Our target is a bacterial ferredoxin, a member of a family of iron-sulfur proteins that carry electrons. The site is made of helices and loops, with a small contribution from a strand.

The target sequence is: MKLAAREELCSGCRACELVCSMKNFSQPNPKRSAVRVAGAFPAPGRFSIVYCDQCGVCAEVCPVEAIRKVDGHYEIDADLCTGCMVCVDECPHGAMFSHPDDDVPFKCVACGECVAYCPRQALVDEDGEVAWAGVEAKKRAV

The 72-residue minibinder we start from is: GGHRKVESEEEFREVAMAMQMYIFYLEEKYGAEYVPYIDYKYFKKYKKKLKKDGLSEKSIEIIEEFLKEIYQ

Predicted complex (target, then binder):
Amino acid sequence: MKLAAREELCSGCRACELVCSMKNFSQPNPKRSAVRVAGAFPAPGRFSIVYCDQCGVCAEVCPVEAIRKVDGHYEIDADLCTGCMVCVDECPHGAMFSHPDDDVPFKCVACGECVAYCPRQALVDEDGEVAWAGVEAKKRAV
Amino acid sequence: GGHRKVESEEEFREVAMAMQMYIFYLEEKYGAEYVPYIDYKYFKKYKKKLKKDGLSEKSIEIIEEFLKEIYQ
Repeated sequence: MKLAAREELCSGCRACELVCSMKNFSQPNPKRSAVRVAGAFPAPGRFSIVYCDQCGVCAEVCPVEAIRKVDGHYEIDADLCTGCMVCVDECPHGAMFSHPDDDVPFKCVACGECVAYCPRQALVDEDGEVAWAGVEAKKRAV
Repeated sequence: GGHRKVESEEEFREVAMAMQMYIFYLEEKYGAEYVPYIDYKYFKKYKKKLKKDGLSEKSIEIIEEFLKEIYQ
């Protein structure tokens, strides 16, 4: 799964934040999403998307080597992480996050749920492996 | 805020689908431009319709709680 964004297609619905936080933290909480949508003020209907491209800068800057490449994406080993937050400060996309209740930062693990539930196809898997999982409007019985 | 847990794959898929159906209803009514109406205050108007479509009360409450976190 290779995550990319087409921000011009985004409607700002935040379905991606819902599914990301539910999948990775079992909590439907936008503050626990590793993908973030923001309004492009003052242009109503325009949005920006903060997401991880798996560039690996976080692994390079981690002083205890707690961040490793696994199956084409980077993951934080919570047992090795010291909570220094250098990776949060150094992420070139601002896509490494902390939460006040946690000692360990979090990032996208390339699970693909945000792609599967983006109704505008503003988040895409460039490998073509993630299928649409949401509502098919043409076939919906109402 | 309230941090209801999603405890199974089935619950995850139902909550994700409920969100998609809410977005679909907004798009039907207002067209493709309608983030201003995704607010939890407008969500109350669609709760009955979502229940009628077979979505659980827990899934509907999870979405309302999520929307409150965005717009508080």

On the target, the site takes in the stretch from S11 to P30, the region around F47, the segment from E113 to R120, and the chain's end from W132 onward. The structures here are computed, and every effect on binding is a judgment drawn from a model's assessment of the interface, with nothing measured. Each step makes one or two replacements in the parent sequence, the best design so far, and is compared with it.

We begin with V6→N, in a binder loop, which is predicted to be severely damaging. The valine rests against target M22, and its backbone hydrogen-bonds to that of target S26. Asparagine keeps neither interaction and only grazes target K23 and S26. The pose shifts, and binder R13 loses its salt bridge to target E113. A nonpolar side chain probably helps hold this loop in place.

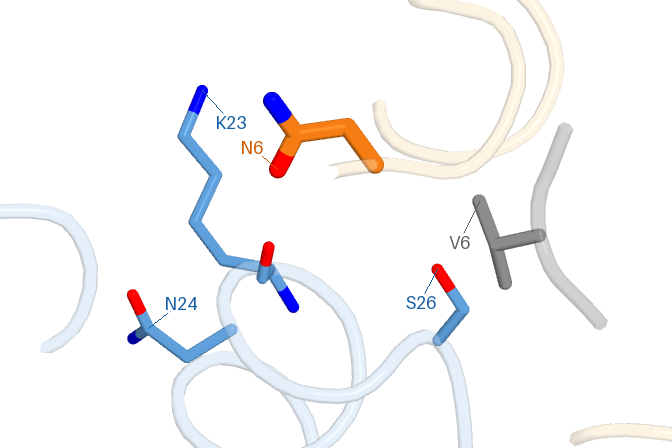
V6→N near target K23, N24 and S26, with the old binder laid onto the new pose, the old side chain gray, the new one orange and target residues blue. Each close-up shows one of several predicted models, with close polar atoms joined by dashes; the text goes by what most predictions agree on, which may be fewer bonds.

V35→K, in the binder's second helix, is predicted to be tolerated. Valine touches target S11 and F47, while lysine keeps only S11. The contact with F47 seems dispensable, but losing it brings no gain, so the parent sequence stays.

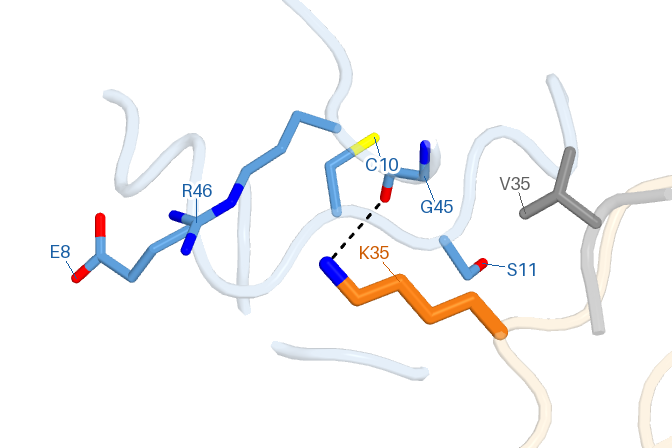
V35→K near target S11, G45 and R46, with the old binder laid onto the new pose.

Back in the loop, V6→I is expected neither to help nor to hurt. Isoleucine preserves the packing on target M22 and the backbone bond to S26, which it now also leans against. Like valine, it is branched and nonpolar, which may be why it does what asparagine could not. We keep valine.

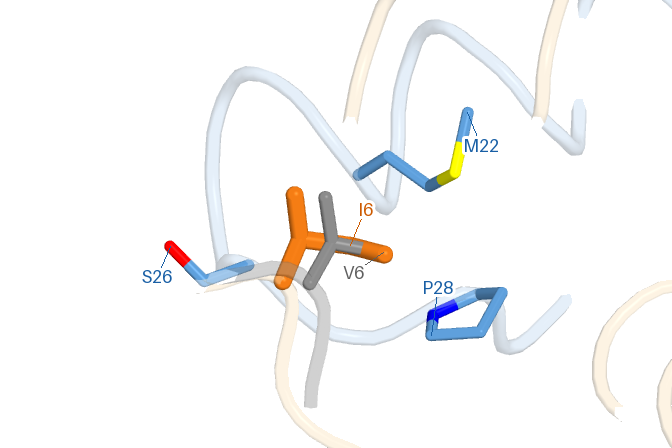
V6→I with target M22, S26 and P28.

The pair I38→M and F66→Q is far inferior by the score. Methionine in the binder's loop touches target C13, as isoleucine does. In the fourth helix, however, F66 spreads across target R14, E17, L18 and P28 to P30, and glutamine reaches only L18 and P30. The missing ring is the likelier cause, though this step cannot separate the two replacements.

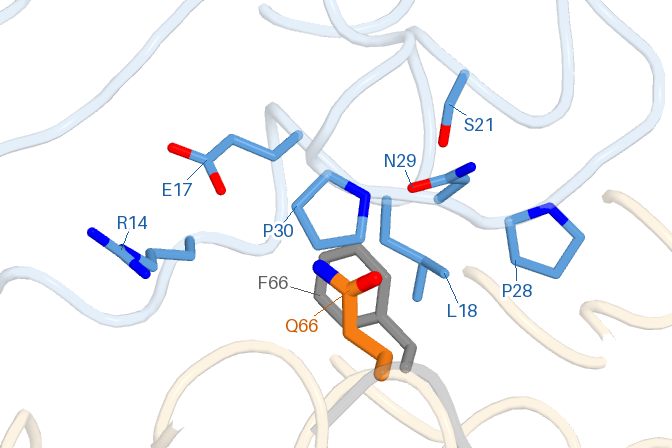
F66→Q with target R14, E17, L18 and P28 to P30.

Combining F12→L and M19→S in the first helix is expected to hurt badly. The binder's F12 lies against target V19, M22, K23 and E113, of which leucine keeps only K23. Serine hardly reaches target A15 and L18, where methionine packs. The pose moves, and the loop's backbone bond to target S26 goes too. Both replacements remove nonpolar bulk, and either could be responsible.

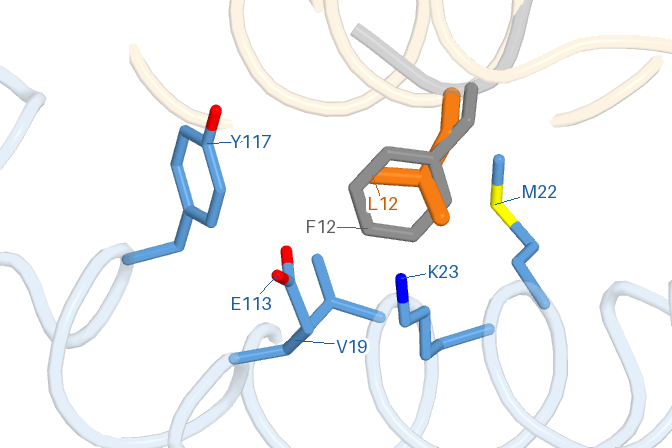
F12→L with target V19, M22, K23 and E113.

F66→Y comes out level with the parent sequence and is not kept. Tyrosine still packs on target L18, P28 and P30, and it hydrogen-bonds to the backbone of target R14 and L18. This surface apparently accepts a hydroxyl on the ring, although the new bonds bring no predicted advantage.

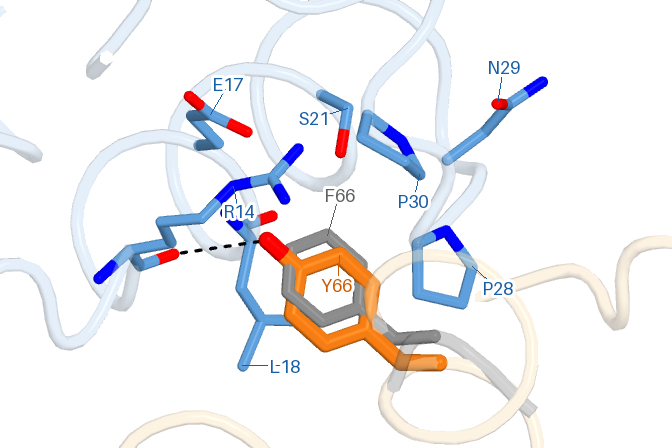
F66→Y with target R14, L18, P28 and P30.

R13→Y together with F24→R, both in the first helix, is predicted to be damaging. The binder's R13 forms a salt bridge with target E113 and a hydrogen bond with Y117, whereas tyrosine only brushes Y117. At position 24, phenylalanine lies against target R140, and arginine finds no stable partner, perhaps because the two positive charges repel. We cannot say which loss matters more.

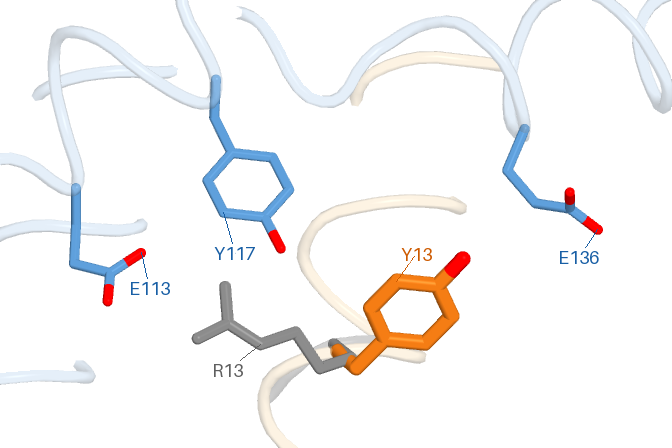
R13→Y with target E113, Y117 and E136.

The conservative E9→D, also in the first helix, is predicted to be tolerated. Glutamate only just reaches target K23, and the shorter aspartate has no lasting contact. There seems little to lose here in this parent sequence, which stays as it is.

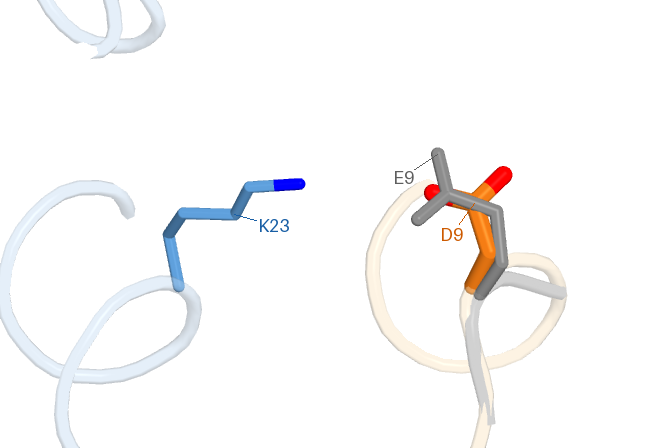
E9→D with target K23.

With F12→R and Y25→I, the design is inferior by the score. Arginine retains only target M22 from the phenylalanine's patch, and neighboring binder R13 loses its bonds to target E113 and Y117. Neither residue at binder position 25 has a stable target contact. Suspicion therefore falls on position 12, where arginine brings a positive charge near target K23, though an indirect effect of Y25→I remains possible.

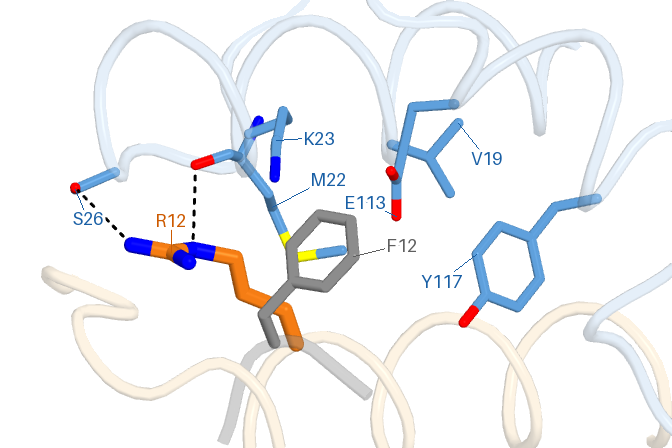
F12→R with target V19, M22, K23 and E113.

F12→H, made alone, is expected to hurt. Histidine still touches target M22, K23 and E113 and even hydrogen-bonds to E113, but it loses V19, and binder R13 again lets go of target E113 and Y117. A smaller, more polar ring seems a poor substitute on this partly greasy patch.

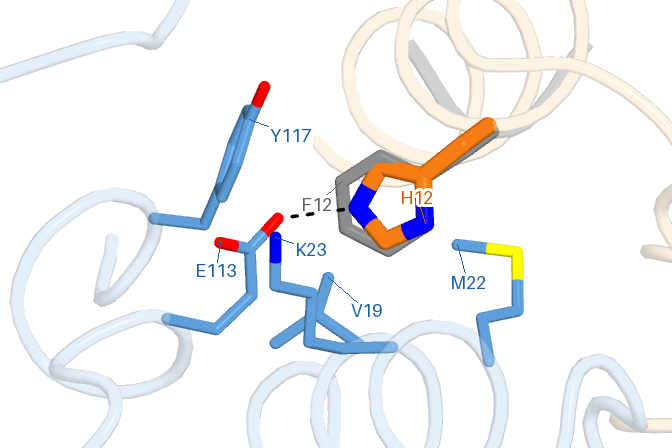
F12→H with target V19, M22, K23 and E113.

Q20→M, in the first helix, is predicted to be advantageous. Glutamine packs on target Y117 and hydrogen-bonds to its backbone. Methionine gives up that bond but reaches across target Y117, P119, W132, A133, G134 and A137. These form a largely nonpolar surface, and covering it with a flexible hydrophobic chain plausibly outweighs the lost bond. Elsewhere, binder E9 gains a salt bridge to target K23. M20 is carried into the new parent sequence.

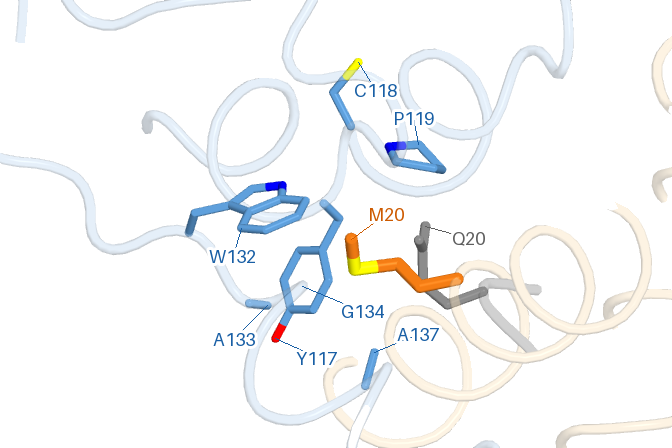
Q20→M with target Y117, P119, W132, A133, G134 and A137.

F66→L is predicted to be heavily damaging. In this parent sequence, the ring covers target R14, E17, L18 and P30, and leucine holds on to L18 alone. Since leucine is hydrophobic too, the result suggests that the position needs the breadth of an aromatic ring.

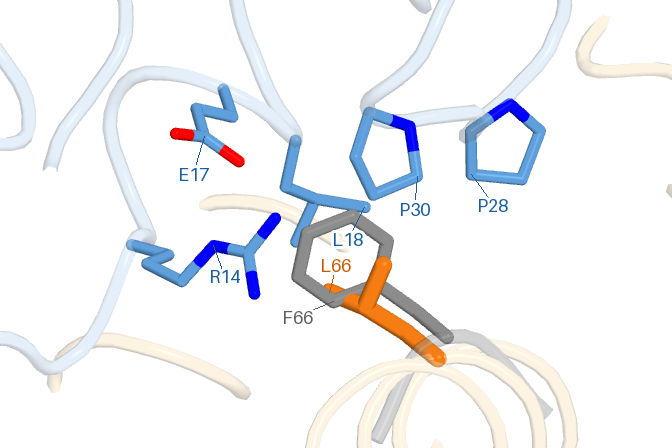
F66→L with target R14, E17, L18 and P30.

F66→P is likewise far inferior by the score. Proline touches target L18 and P28 but gives up R14, E17 and P30, and the distant salt bridge from binder E27 to target R120 disappears. Besides covering less surface, proline lacks a backbone amide hydrogen and may disturb the fourth helix.

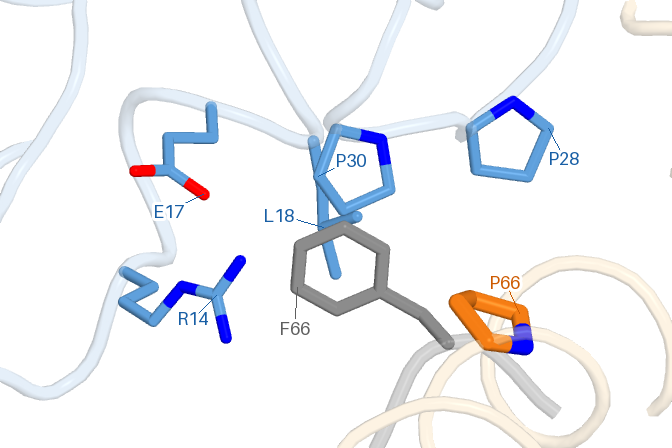
F66→P with target R14, E17, L18, P28 and P30.

For V35→I, the prediction is essentially unchanged. Isoleucine meets target S11 and F47 just as valine does. Taken with the lysine result, this suggests a permissive position, and valine remains.

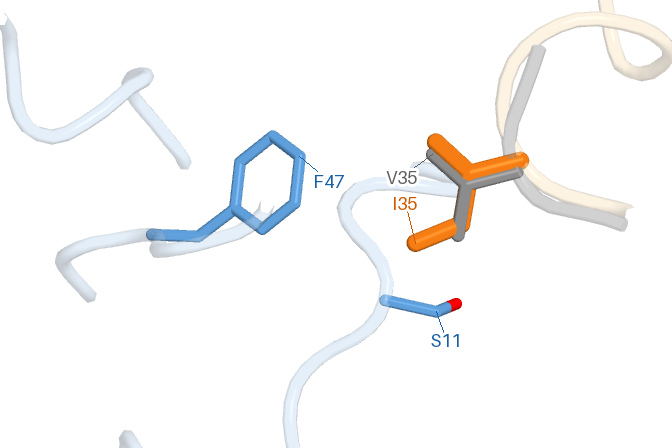
V35→I with target S11 and F47.

F12→W with Y25→L is predicted to be tolerated. Tryptophan keeps target M22, K23 and E113, though not V19. Leucine drops the contact that binder Y25 now makes with target A141. Because histidine also loses V19 and fares worse, that contact alone is unlikely to explain position 12, and a large, mostly nonpolar ring is the better guess. The pair is not kept.

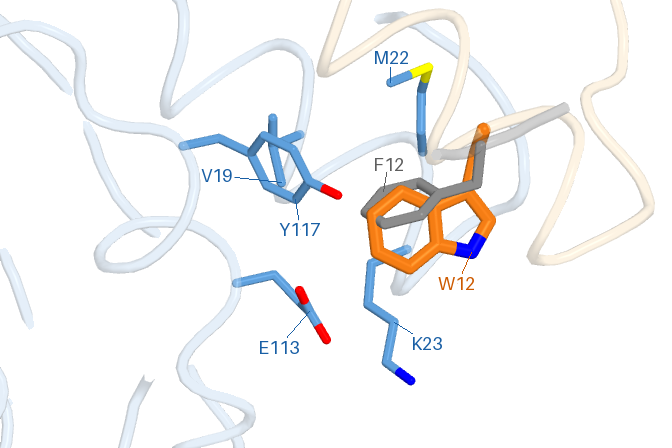
F12→W with target V19, M22, K23 and E113.

M20→L and I70→V together make no appreciable difference to the prediction. Leucine stays on target Y117, P119, A133 and A137 while losing W132 and G134. In the fourth helix, valine touches target R14 and P30 as isoleucine does. Hydrophobic character at position 20 thus seems to matter more than methionine's exact reach. The parent sequence stands.

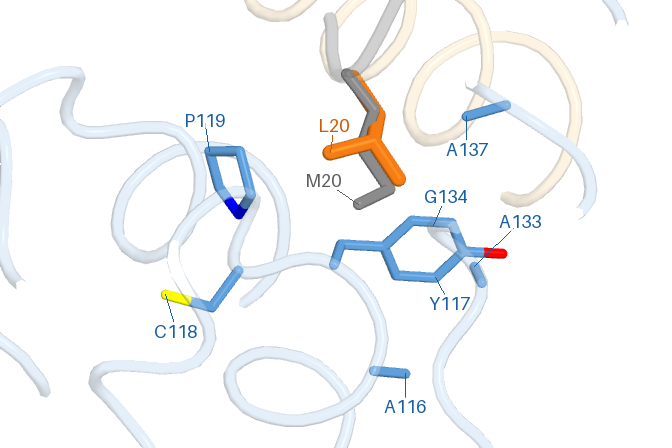
M20→L with target Y117, P119, A133, G134 and A137.

F24→S is expected to hurt. In this parent sequence, the binder's F24 lies over target P119, W132, G134, A137 and K138, while serine only skims A137, K138 and A141. Binder M20, a helical turn away, also loses target A133 and G134. The two side chains appear to work together on one nonpolar surface, which serine is too small and polar to cover.

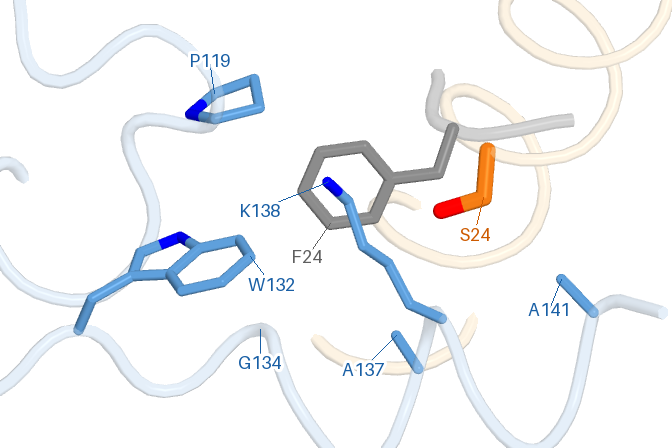
F24→S with target P119, W132, G134, A137 and K138.

The combination of K5→R and A32→P is superior by the score. In the binder's loop, lysine grazes target S26, and arginine does little more, brushing F25, S26 and Q27. In the second helix, alanine has no stable contact, but proline packs against target R120. Nearby, binder V35 moves from target S11 to C13, and binder P36 meets target F47. Proline may help position this helix, but neither replacement is tested alone, so the credit is unassigned. Both are carried forward.

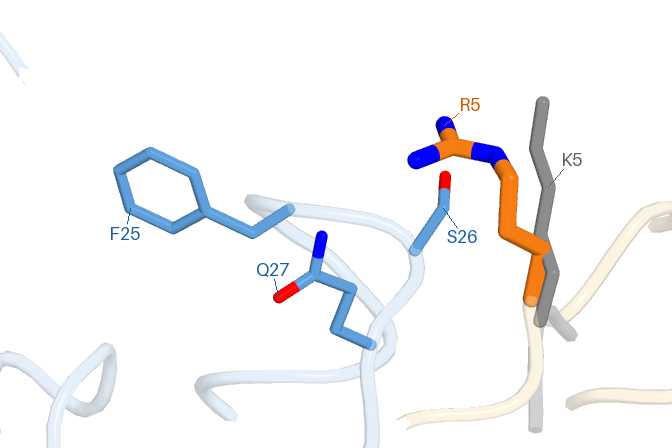
K5→R with target F25, S26 and Q27.

I62→M, in the fourth helix, is predicted to be tolerated. Both side chains rest on target P28, so one nonpolar contact is exchanged for a similar one, and we keep isoleucine.

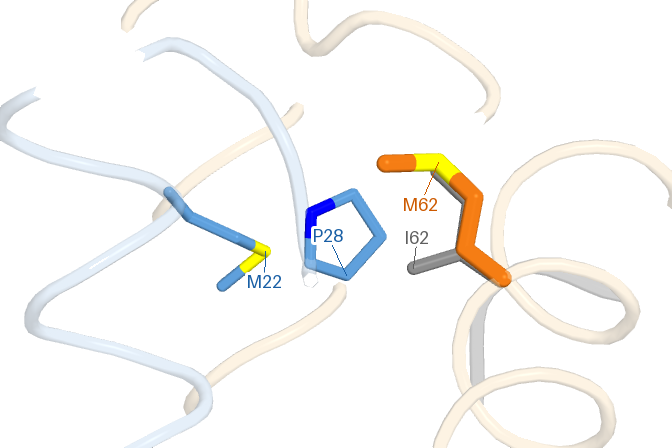
I62→M with target M22 and P28.

The best design overall carries K5→R, Q20→M and A32→P. It is far superior to the starting design by the score, and its interface is predicted with confidence.

Its sequence is: GGHRRVESEEEFREVAMAMMMYIFYLEEKYGPEYVPYIDYKYFKKYKKKLKKDGLSEKSIEIIEEFLKEIYQ

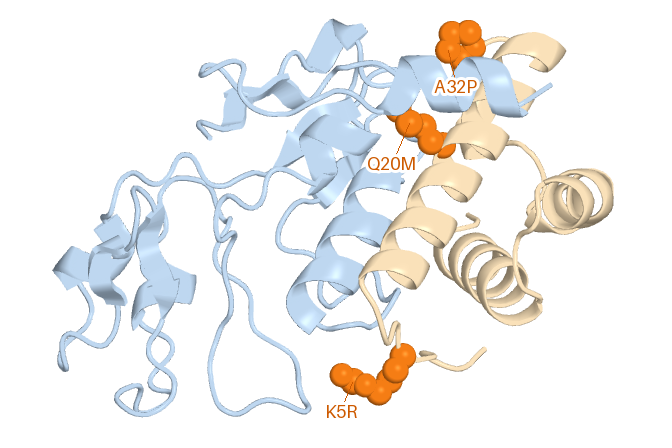
The whole final complex, with the target pale blue, the binder pale orange and the side chains that differ from the start as orange spheres.

So what does this target want from a binder? The predictions favor broad nonpolar coverage in three places. At binder position 12, they favor a large aromatic ring against target M22, K23 and E113, either phenylalanine or, judging from a paired replacement, tryptophan. At position 66, they favor phenylalanine or tyrosine over target L18 and P30. On the surface around target P119, W132 and A137, they favor methionine or probably leucine at binder position 20, beside phenylalanine at 24.

Around those anchors, the predictions favor valine or isoleucine at binder position 6, with its backbone paired to target S26, and R5 and P32 taken together. Binder R13's salt bridge to target E113 is lost in several inferior designs and looks worth preserving, though it is never tested alone. Binder positions 9, 35 and 62 accept the replacements tried.

What the predictions disfavor is asparagine at binder position 6, a smaller or more polar residue at 12 or 24, and a nonaromatic one at 66. On these patches, a new hydrogen bond is not expected to make up for lost nonpolar packing.